# Editing a minibinder against a DUF1853 protein

The target was a DUF1853 domain-containing protein from Snodgrassella.

Target sequence: MNYASDPIWWRLKKTIVRDLASLLTAPSPWISTLELPISQLLGDDGFRFLLALDKQPEDLYIFLKKHSGYQSHLGIYAEKLLQYWFLNAPHSQLIAHNLTVMAKQRTAGAMDFIVQLDNQKYHLELACKYYGSYSNKLESFIGLNQSDLLKNKRDKIIQQLALSTSLEAKKSLAKLSVQPEELRQASIIRGMLFTPMGNTHFQTPLNPLCWQGRYIEDWSDLEAPEDSRFYLLNHLSLLSPVRISSNAIVNFNQIKQIKQGIIARVQKHEDGYWHETERIMKKDKNPVQP

Starting binder sequence: MEKLIKEYQNILIKKLEETEAVIRKYLADDPAEAKDLIKIARSIFARMLEISNTDNKSILEQLAEQGYTIYAFVEDYAEVLAE

The predicted pose of the binder on its target:
């Protein structure tokens, strides 16, 4: 399924609101019994809230400005968007964000979110990951930096979620009047998997519903007719399909000058903006230059 | 497992029909926009039906939830336009 053809991307226009919507509705790259259902995260009024926010996003912009540093890291940006959601969505109450747990004068870790969604309290952990591979095997998926393996991140999230069941966490939770046995552990895992064909039929535990793009090491592997247009993504433009004005668009000769990155193929839409139609992870063929 | 697969496929088909009905109801005065939204919905549900030929219960449950979510979005969007 092409992620960019969802009708939500046709209707929601503000980039920041599209990014929040992707965090709330996008499928996980891998299947987990700990993954929070979209219905619990979004709530009964979720789309109406997003539609209203798209009309008047000023409060969200103000919220982000109070928390400088998000401009440097995708993870912090995504956390701030979800923090806003948990503070403002009608079915949710934010109990804690980034709650540290101490063991013998040292930090044992931190919990991303403690929230109440309707009548259930959660410990939630957020991850936004973009992994590429030439094969369809779980073990081969790796980030552009080549030190971030999908399988290791899966294990890490399980460890992070276990923190709220530890004796050390009991003290931090007690300060919030939260009993550990009230908490359900869940993850919010977002991102994309990139393969040579970009439409791989994944087997479990990879999620066949995940957003998919193309993985290349050589520009010759990418077919680019003369009228093809592209946009080079930065860390803040990864969460949702891009919708941008024309002055940032480049042709194939311009984009193939980069050695490594994530790019979007774009087409002009009747709304006067350029919309993402597919995404490509370009890995450096020779990461160590002579 | 064949009965489960057919059950989820019927849920998806019903959600597509409801989605198209909502679009036609609220966009009767804008047939070009309604036509575009219906094409998008049909493309999404066709891909969901293709994937629904699986014996994995977790995937089938995700597909049913996504079908309901698409319907709910279209319904809320159409109601906002009617205002």
């Amino acid at each position: 399924m092409n992620y960019a053809s969802d009708p939500i991307w046709w209707r929601l226009k503000k980039t920041i609101v599209r990014d929040l919507a992707s965090l709330l509705t996008a499928p996980s790259p891998w299947i987990s019994t700990l993954e929070l259902p979209i219905s619990q995260l979004l709530g009964d009024d979720g789309f109406r809230f997003l539609l209203a926010l798209d009309k008047q996003p000023e409060d969200l912009y103000i919220f982000l400005k109070k928390h400088s540093g998000y401009q440097s890291h995708l993870g912090i940006y995504a956390e701030k968007l979800l923090q806003y959601w948990f503070l403002n969505a009608p079915h949710s109450q934010l109990i804690a964000h980034n709650l540290t747990v101490m063991a013998k004068q040292r930090t044992a870790g931190a919990m991303d979110f403690i929230v109440q969604l309707d009548n259930q309290k959660y410990h939630l952990e957020l991850a936004c990951k973009y992994y590429g591979s030439y094969s369809n095997k779980l073990e081969s998926f790796i980030g552009l930096n080549q030190s971030d393996l999908l399988k290791n991140k899966r294990d890490k999230i399980i460890q992070q979620l276990a923190l709220s069941t530890s004796l050390e966490a009991k003290k931090s939770l007690a300060k919030l009047s939260v009993q550990p046995e009230e908490l359900r552990q869940a993850s919010i895992i977002r991102g994309m998997l990139f393969t040579p064909m970009g439409n791989t039929h994944f087997q479990t535990p990879l999620n066949p519903l995940c957003w998919q793009g193309r993985y290349i090491e050589d520009w010759s592997d990418l077919e680019a007719p003369e009228d093809s247009r592209f946009y080079l993504l930065n860390h803040l433009s990864l969460l949702s399909p891009v919708r941008i004005s024309s002055n940032a668009i480049v042709n194939f000769n311009q984009i193939k000058q980069i050695k490594q990155g994530i790019i979007a193929r774009v087409q002009k839409h009747e709304d006067g903006y350029w919309h993402e139609t597919e995404r490509i992870m370009k890995k450096d063929k020779n990461p160590v230059q002579p | 497992m064949e009965k489960l697969i057919k059950e989820y496929q019927n849920i998806l088909i019903k959600k597509l029909e409801e989605t198209e009905a909502v679009i036609r109801k609220y966009l009767a005065d804008d047939p070009a926009e309604a036509k575009d939204l219906i094409k998008i919905a049909r493309s999404i549900f066709a891909r969901m039906l293709e994937i629904s030929n699986t014996d994995n219960k977790s995937i089938l449950e995700q597909l049913a939830e996504q079908g309901y979510t698409i319907y709910a979005f279209v319904e809320d969007y159409a109601e906002v336009l009617a205002e």

All structures and outcomes here were computed from predicted interfaces rather than measured.

## Design 1: E79Q

Binder E79, in helix 3, formed a salt bridge with target R48. The E79Q form was predicted to grip the target far more tightly than the starting binder.

Q79 held R48 through a hydrogen bond. Elsewhere, binder D36 and R47 gained salt bridges to target R11 and D6, respectively, and binder I40 met target I8, while binder F73 left target P7. The benefit may have come from these distant adjustments. This design became the parent sequence, the basis for further edits and comparisons.

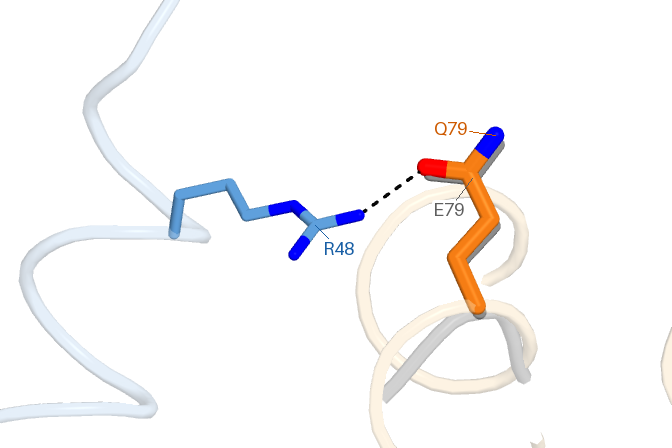
E79Q beside target R48, with the old side chain gray, the new one orange and the target residue blue. In every panel, a dashed line is a polar contact in that particular model; the text counts only contacts that most of the models share.

## Design 2: D36Q

Binder D36, in helix 2, paired its charge with target R11. With D36Q introduced, predicted binding stayed about the same.

Q36 hydrogen-bonded to R11, suggesting that a neutral polar partner could stand in for the acid. The parent sequence was unchanged.

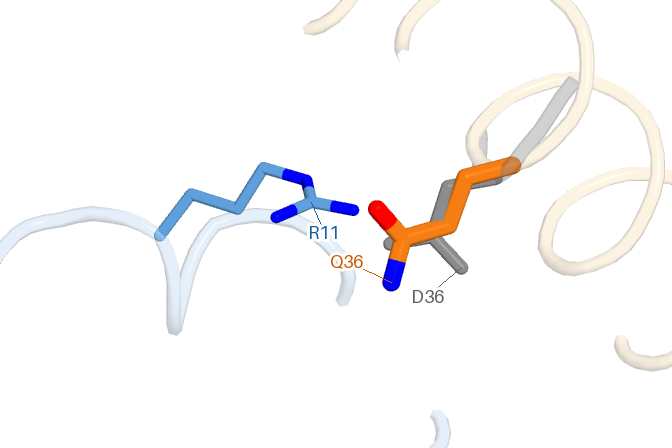
D36Q with target R11.

## Design 3: E33W

Binder E33, also in helix 2, made its own salt bridge with target R11. Edited by E33W, the binder was expected to bind far less strongly.

W33 lay against R11, and binder Y77 gained a hydrogen bond to that arginine, but binder D36 and R47 lost their salt bridges. A bulky, uncharged ring probably disrupted the charge pairing that anchored this helix. The edit was dropped.

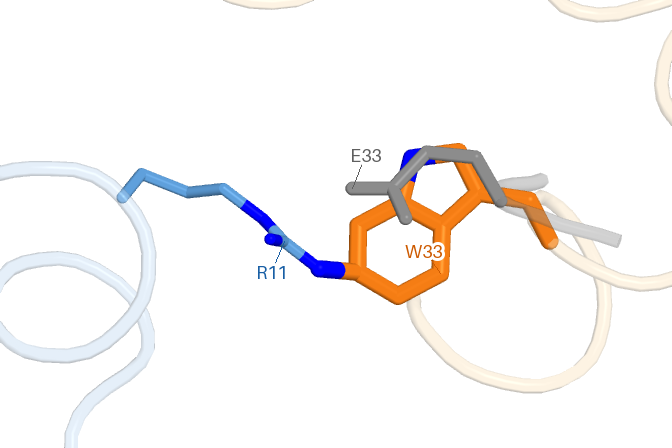
E33W with target R11.

## Design 4: A41F

Binder A41, in helix 2, had no consistent contact with the target. The A41F form was predicted to grip far less tightly.

F41 reached target P7, but binder D36, I40 and I44 lost contacts with target R11, I8 and D6, respectively. Making room for the ring likely disturbed its neighbors, costing more than the new contact repaid. Alanine was retained.

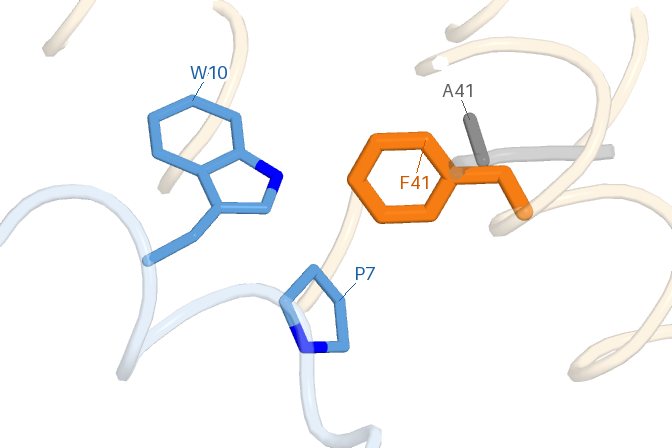
A41F with target P7 and W10.

## Design 5: E17Q

Binder E17 sat in helix 1, without a regular partner on the target. When E17Q was introduced, modelled binding hardly changed.

Q17 found no partner either, so the charge here apparently mattered little to the interface. The edit was not kept.

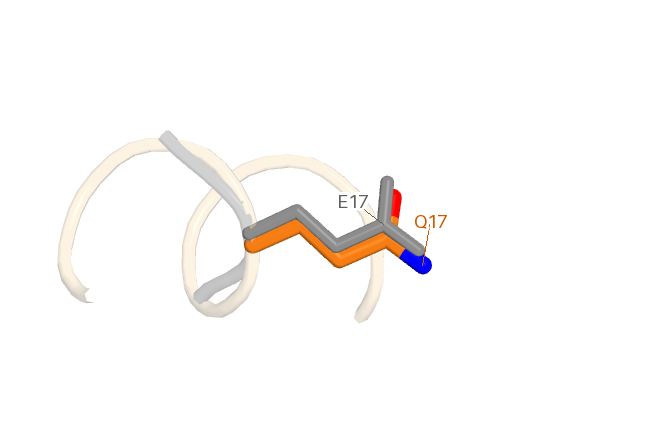
E17Q, with no target residue near enough to draw.

## Design 6: D36K

In the parent sequence, binder D36 still formed its salt bridge with target R11. With the D36K edit, the binder was predicted to bind far less strongly.

The variant could not be placed reliably on the target, leaving its contacts unknown. Since aspartate and glutamine both suited this position, repulsion between lysine and R11 was a plausible cause. The edit was discarded.

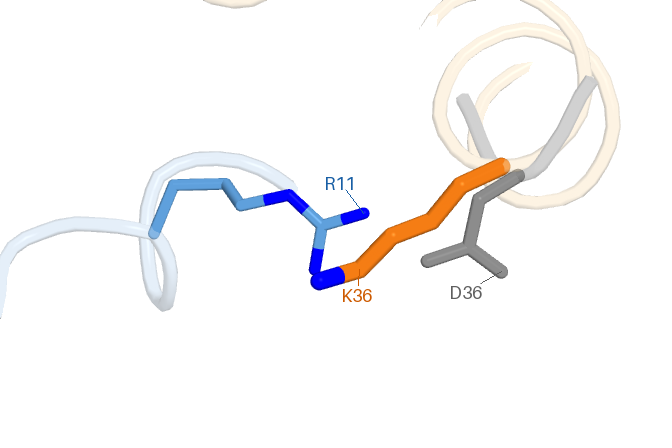
D36K laid onto the parent sequence's pose, with target R11.

## Design 7: T69Y

Binder T69, in helix 3, rested against target W9 and F47. The T69Y form was expected to grip about as tightly as the parent sequence.

Y69 touched target I38, L42 and F47 and hydrogen-bonded to the backbone of target S39. However, binder E65 lost both its packing and its backbone hydrogen bond with target I38. Gains and losses seemed to cancel, and threonine stayed.

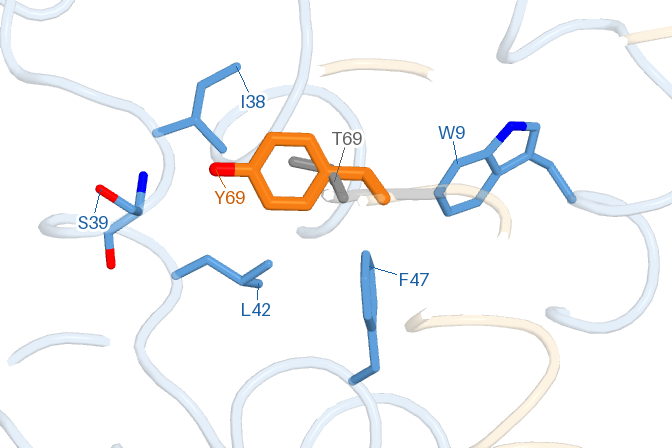
T69Y with target W9, I38, S39, L42 and F47.

## Design 8: F73Q

Binder F73, in helix 3, nestled among target I8, W9, R11, F47 and L51. Introducing F73Q weakened predicted binding.

Of those partners, Q73 kept only I8 and F47, and binder R47 lost its salt bridge to target D6. A smaller, polar amide was probably a poor match for this largely hydrophobic pocket. Phenylalanine was retained.

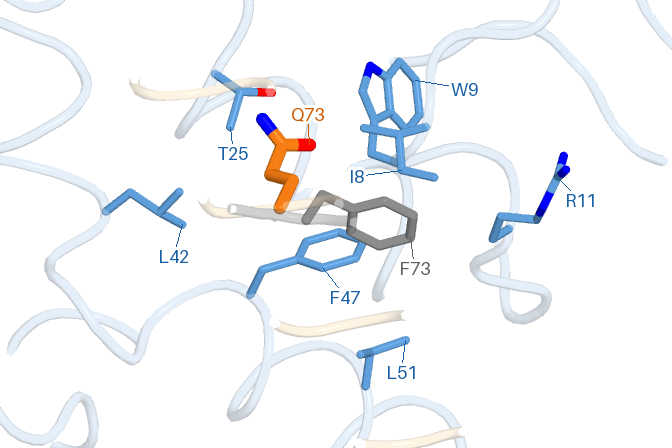
F73Q with target residues including I8, W9, R11, F47 and L51.

## Design 9: I70M

Binder I70, in helix 3, only grazed target I8 and W9. Once edited by I70M, the binder bound far less strongly in the prediction.

M70 brushed target P7 instead, and the binder shifted on the target. Binder I40, I44 and F73 lost contacts with target I8, D6 and W9, respectively. Branched isoleucine may have helped seat the helices in a way that the longer, flexible methionine could not. The edit was dropped.

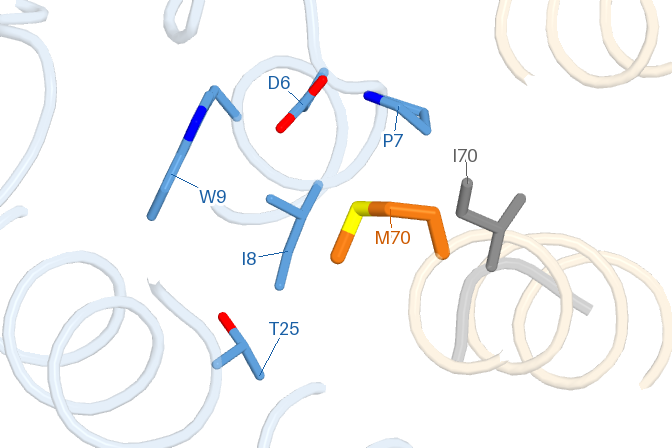
I70M with target D6, P7, I8, W9 and T25.

## Design 10: Y77F

Binder Y77, in helix 3, leaned on target R11 and L51. The Y77F form was computed to grip far less tightly.

F77 kept both partners, although binder D76 lost a salt bridge with target R48. The tyrosine hydroxyl may have suited the polar surroundings of R11, but the contacts did not clearly explain so large an effect. Tyrosine stayed.

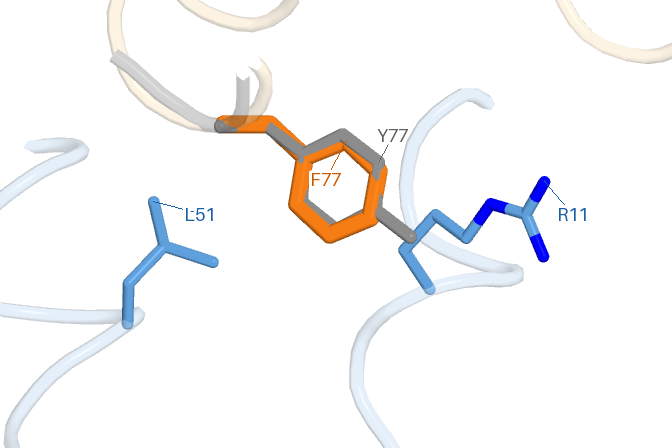
Y77F with target R11 and L51.

## Design 11: Y68Q

Binder Y68, in helix 3, made no lasting contact with the target. With Y68Q introduced, predicted binding improved.

Q68 made none either, but binder I70 now packed against target W9, and binder F73 reached target L12. The effect appeared indirect, perhaps because the helix settled more closely without the large ring. The parent sequence now carried E79Q+Y68Q.

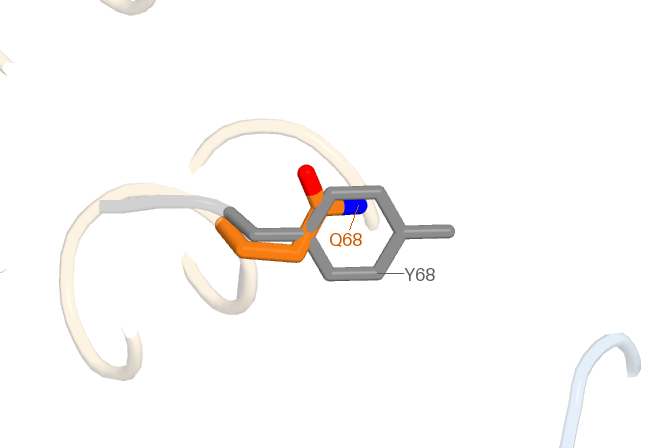
Y68Q, with no target residue near enough to draw.

## Design 12: Q62Y

Binder Q62, in helix 3, hydrogen-bonded to target N207 and touched target L209. Edited by Q62Y, the binder was expected to bind less strongly than the new parent sequence.

Y62 contacted target P27, N207 and L209, and its hydrogen bond went to the backbone of target S28 instead. Binder I70 and F73 lost their recently gained contacts. Fitting a ring among these target loops may have loosened packing farther along the helix. The edit was set aside.

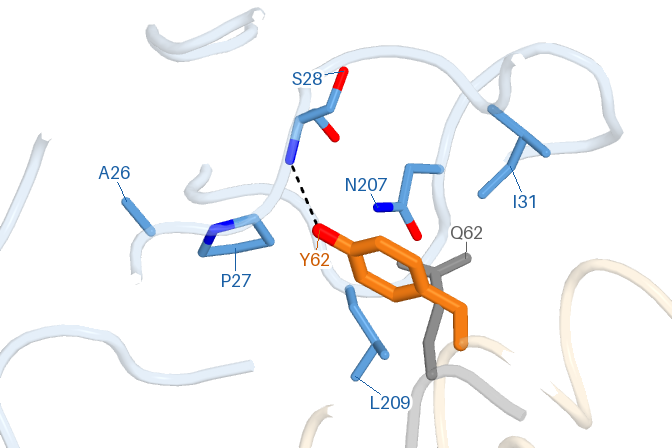
Q62Y with target residues including P27, S28, N207 and L209.

## Design 13: E65V

Binder E65, in helix 3, lay against target I38 and hydrogen-bonded to its backbone. The E65V form was predicted to grip about as tightly as the parent sequence.

V65 kept the packing without the hydrogen bond. Hydrophobic contact may have compensated, or the bond may have contributed little. The edit was not carried forward.

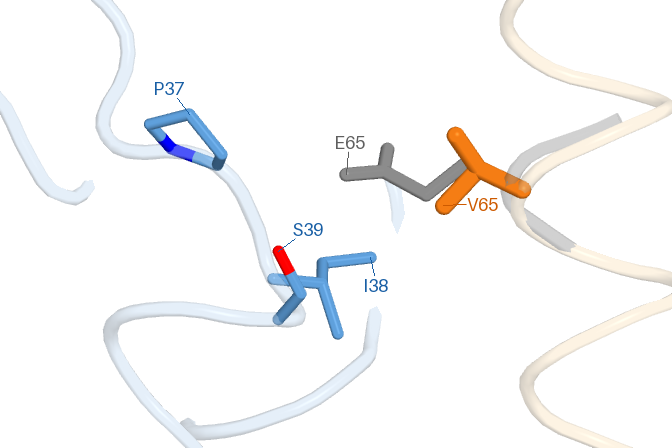
E65V with target P37, I38 and S39.

## Design 14: F73I

Binder F73 now sat among target I8, W9, R11, L12 and F47. When F73I was introduced, modelled binding weakened.

I73 touched target I8, L42 and F47 but no longer reached W9, R11 or L12, and binder T69 lost its packing with target T25 and F47. Since glutamine had also fallen short, the pocket seemed to need the breadth of an aromatic ring, beyond hydrophobicity alone. Phenylalanine stayed.

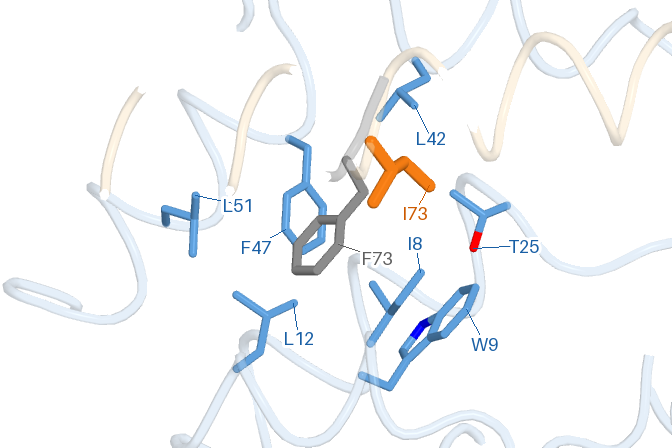
F73I with target residues including I8, W9, L12, L42 and F47.

## The final design: E79Q+Y68Q

The best design overall was design 11, carrying E79Q+Y68Q. It was predicted to bind far more strongly than the starting binder, and its interface was modelled with confidence.

Final sequence: MEKLIKEYQNILIKKLEETEAVIRKYLADDPAEAKDLIKIARSIFARMLEISNTDNKSILEQLAEQGQTIYAFVEDYAQVLAE

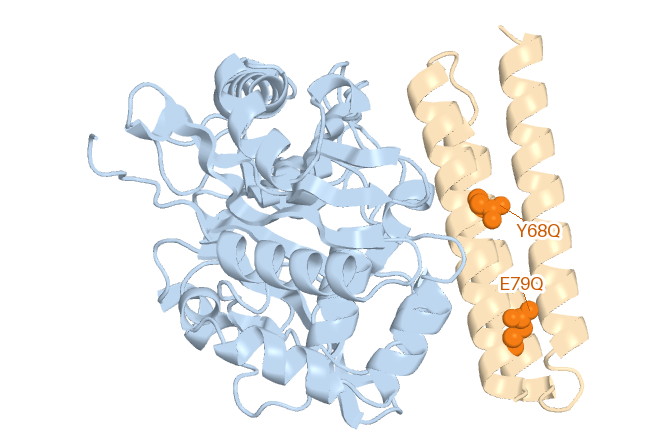
The final complex, with the target pale blue, the binder pale orange and the E79Q+Y68Q side chains as orange spheres.

## What this target wants from a binder

The predictions favored a hydrophobic center on helix 3, with aromatic binder F73 among target I8, W9, L12 and F47, supported by isoleucine at binder position 70 and tyrosine at 77. Binder I40 and I44 also covered target I8, and binder I51, I59 and L63 met target L209, although these positions were not varied.

Around that center, they favored acidic or neutral polar partners for the target's arginines: binder E33 and either aspartate or glutamine at 36 for target R11, and glutamine over glutamate at 79 for target R48. Glutamine was also preferred to tyrosine at binder position 62, facing target N207, and at 68, which had no direct partner. Binder positions 17, 65 and 69 tolerated the edits tried.

The predictions disfavored a positive charge at binder position 36, bulky rings at 33, 41 or 62, methionine at 70, and loss of the ring at 73 or the hydroxyl at 77. New local contacts generally brought no predicted benefit when they came at the expense of established ones.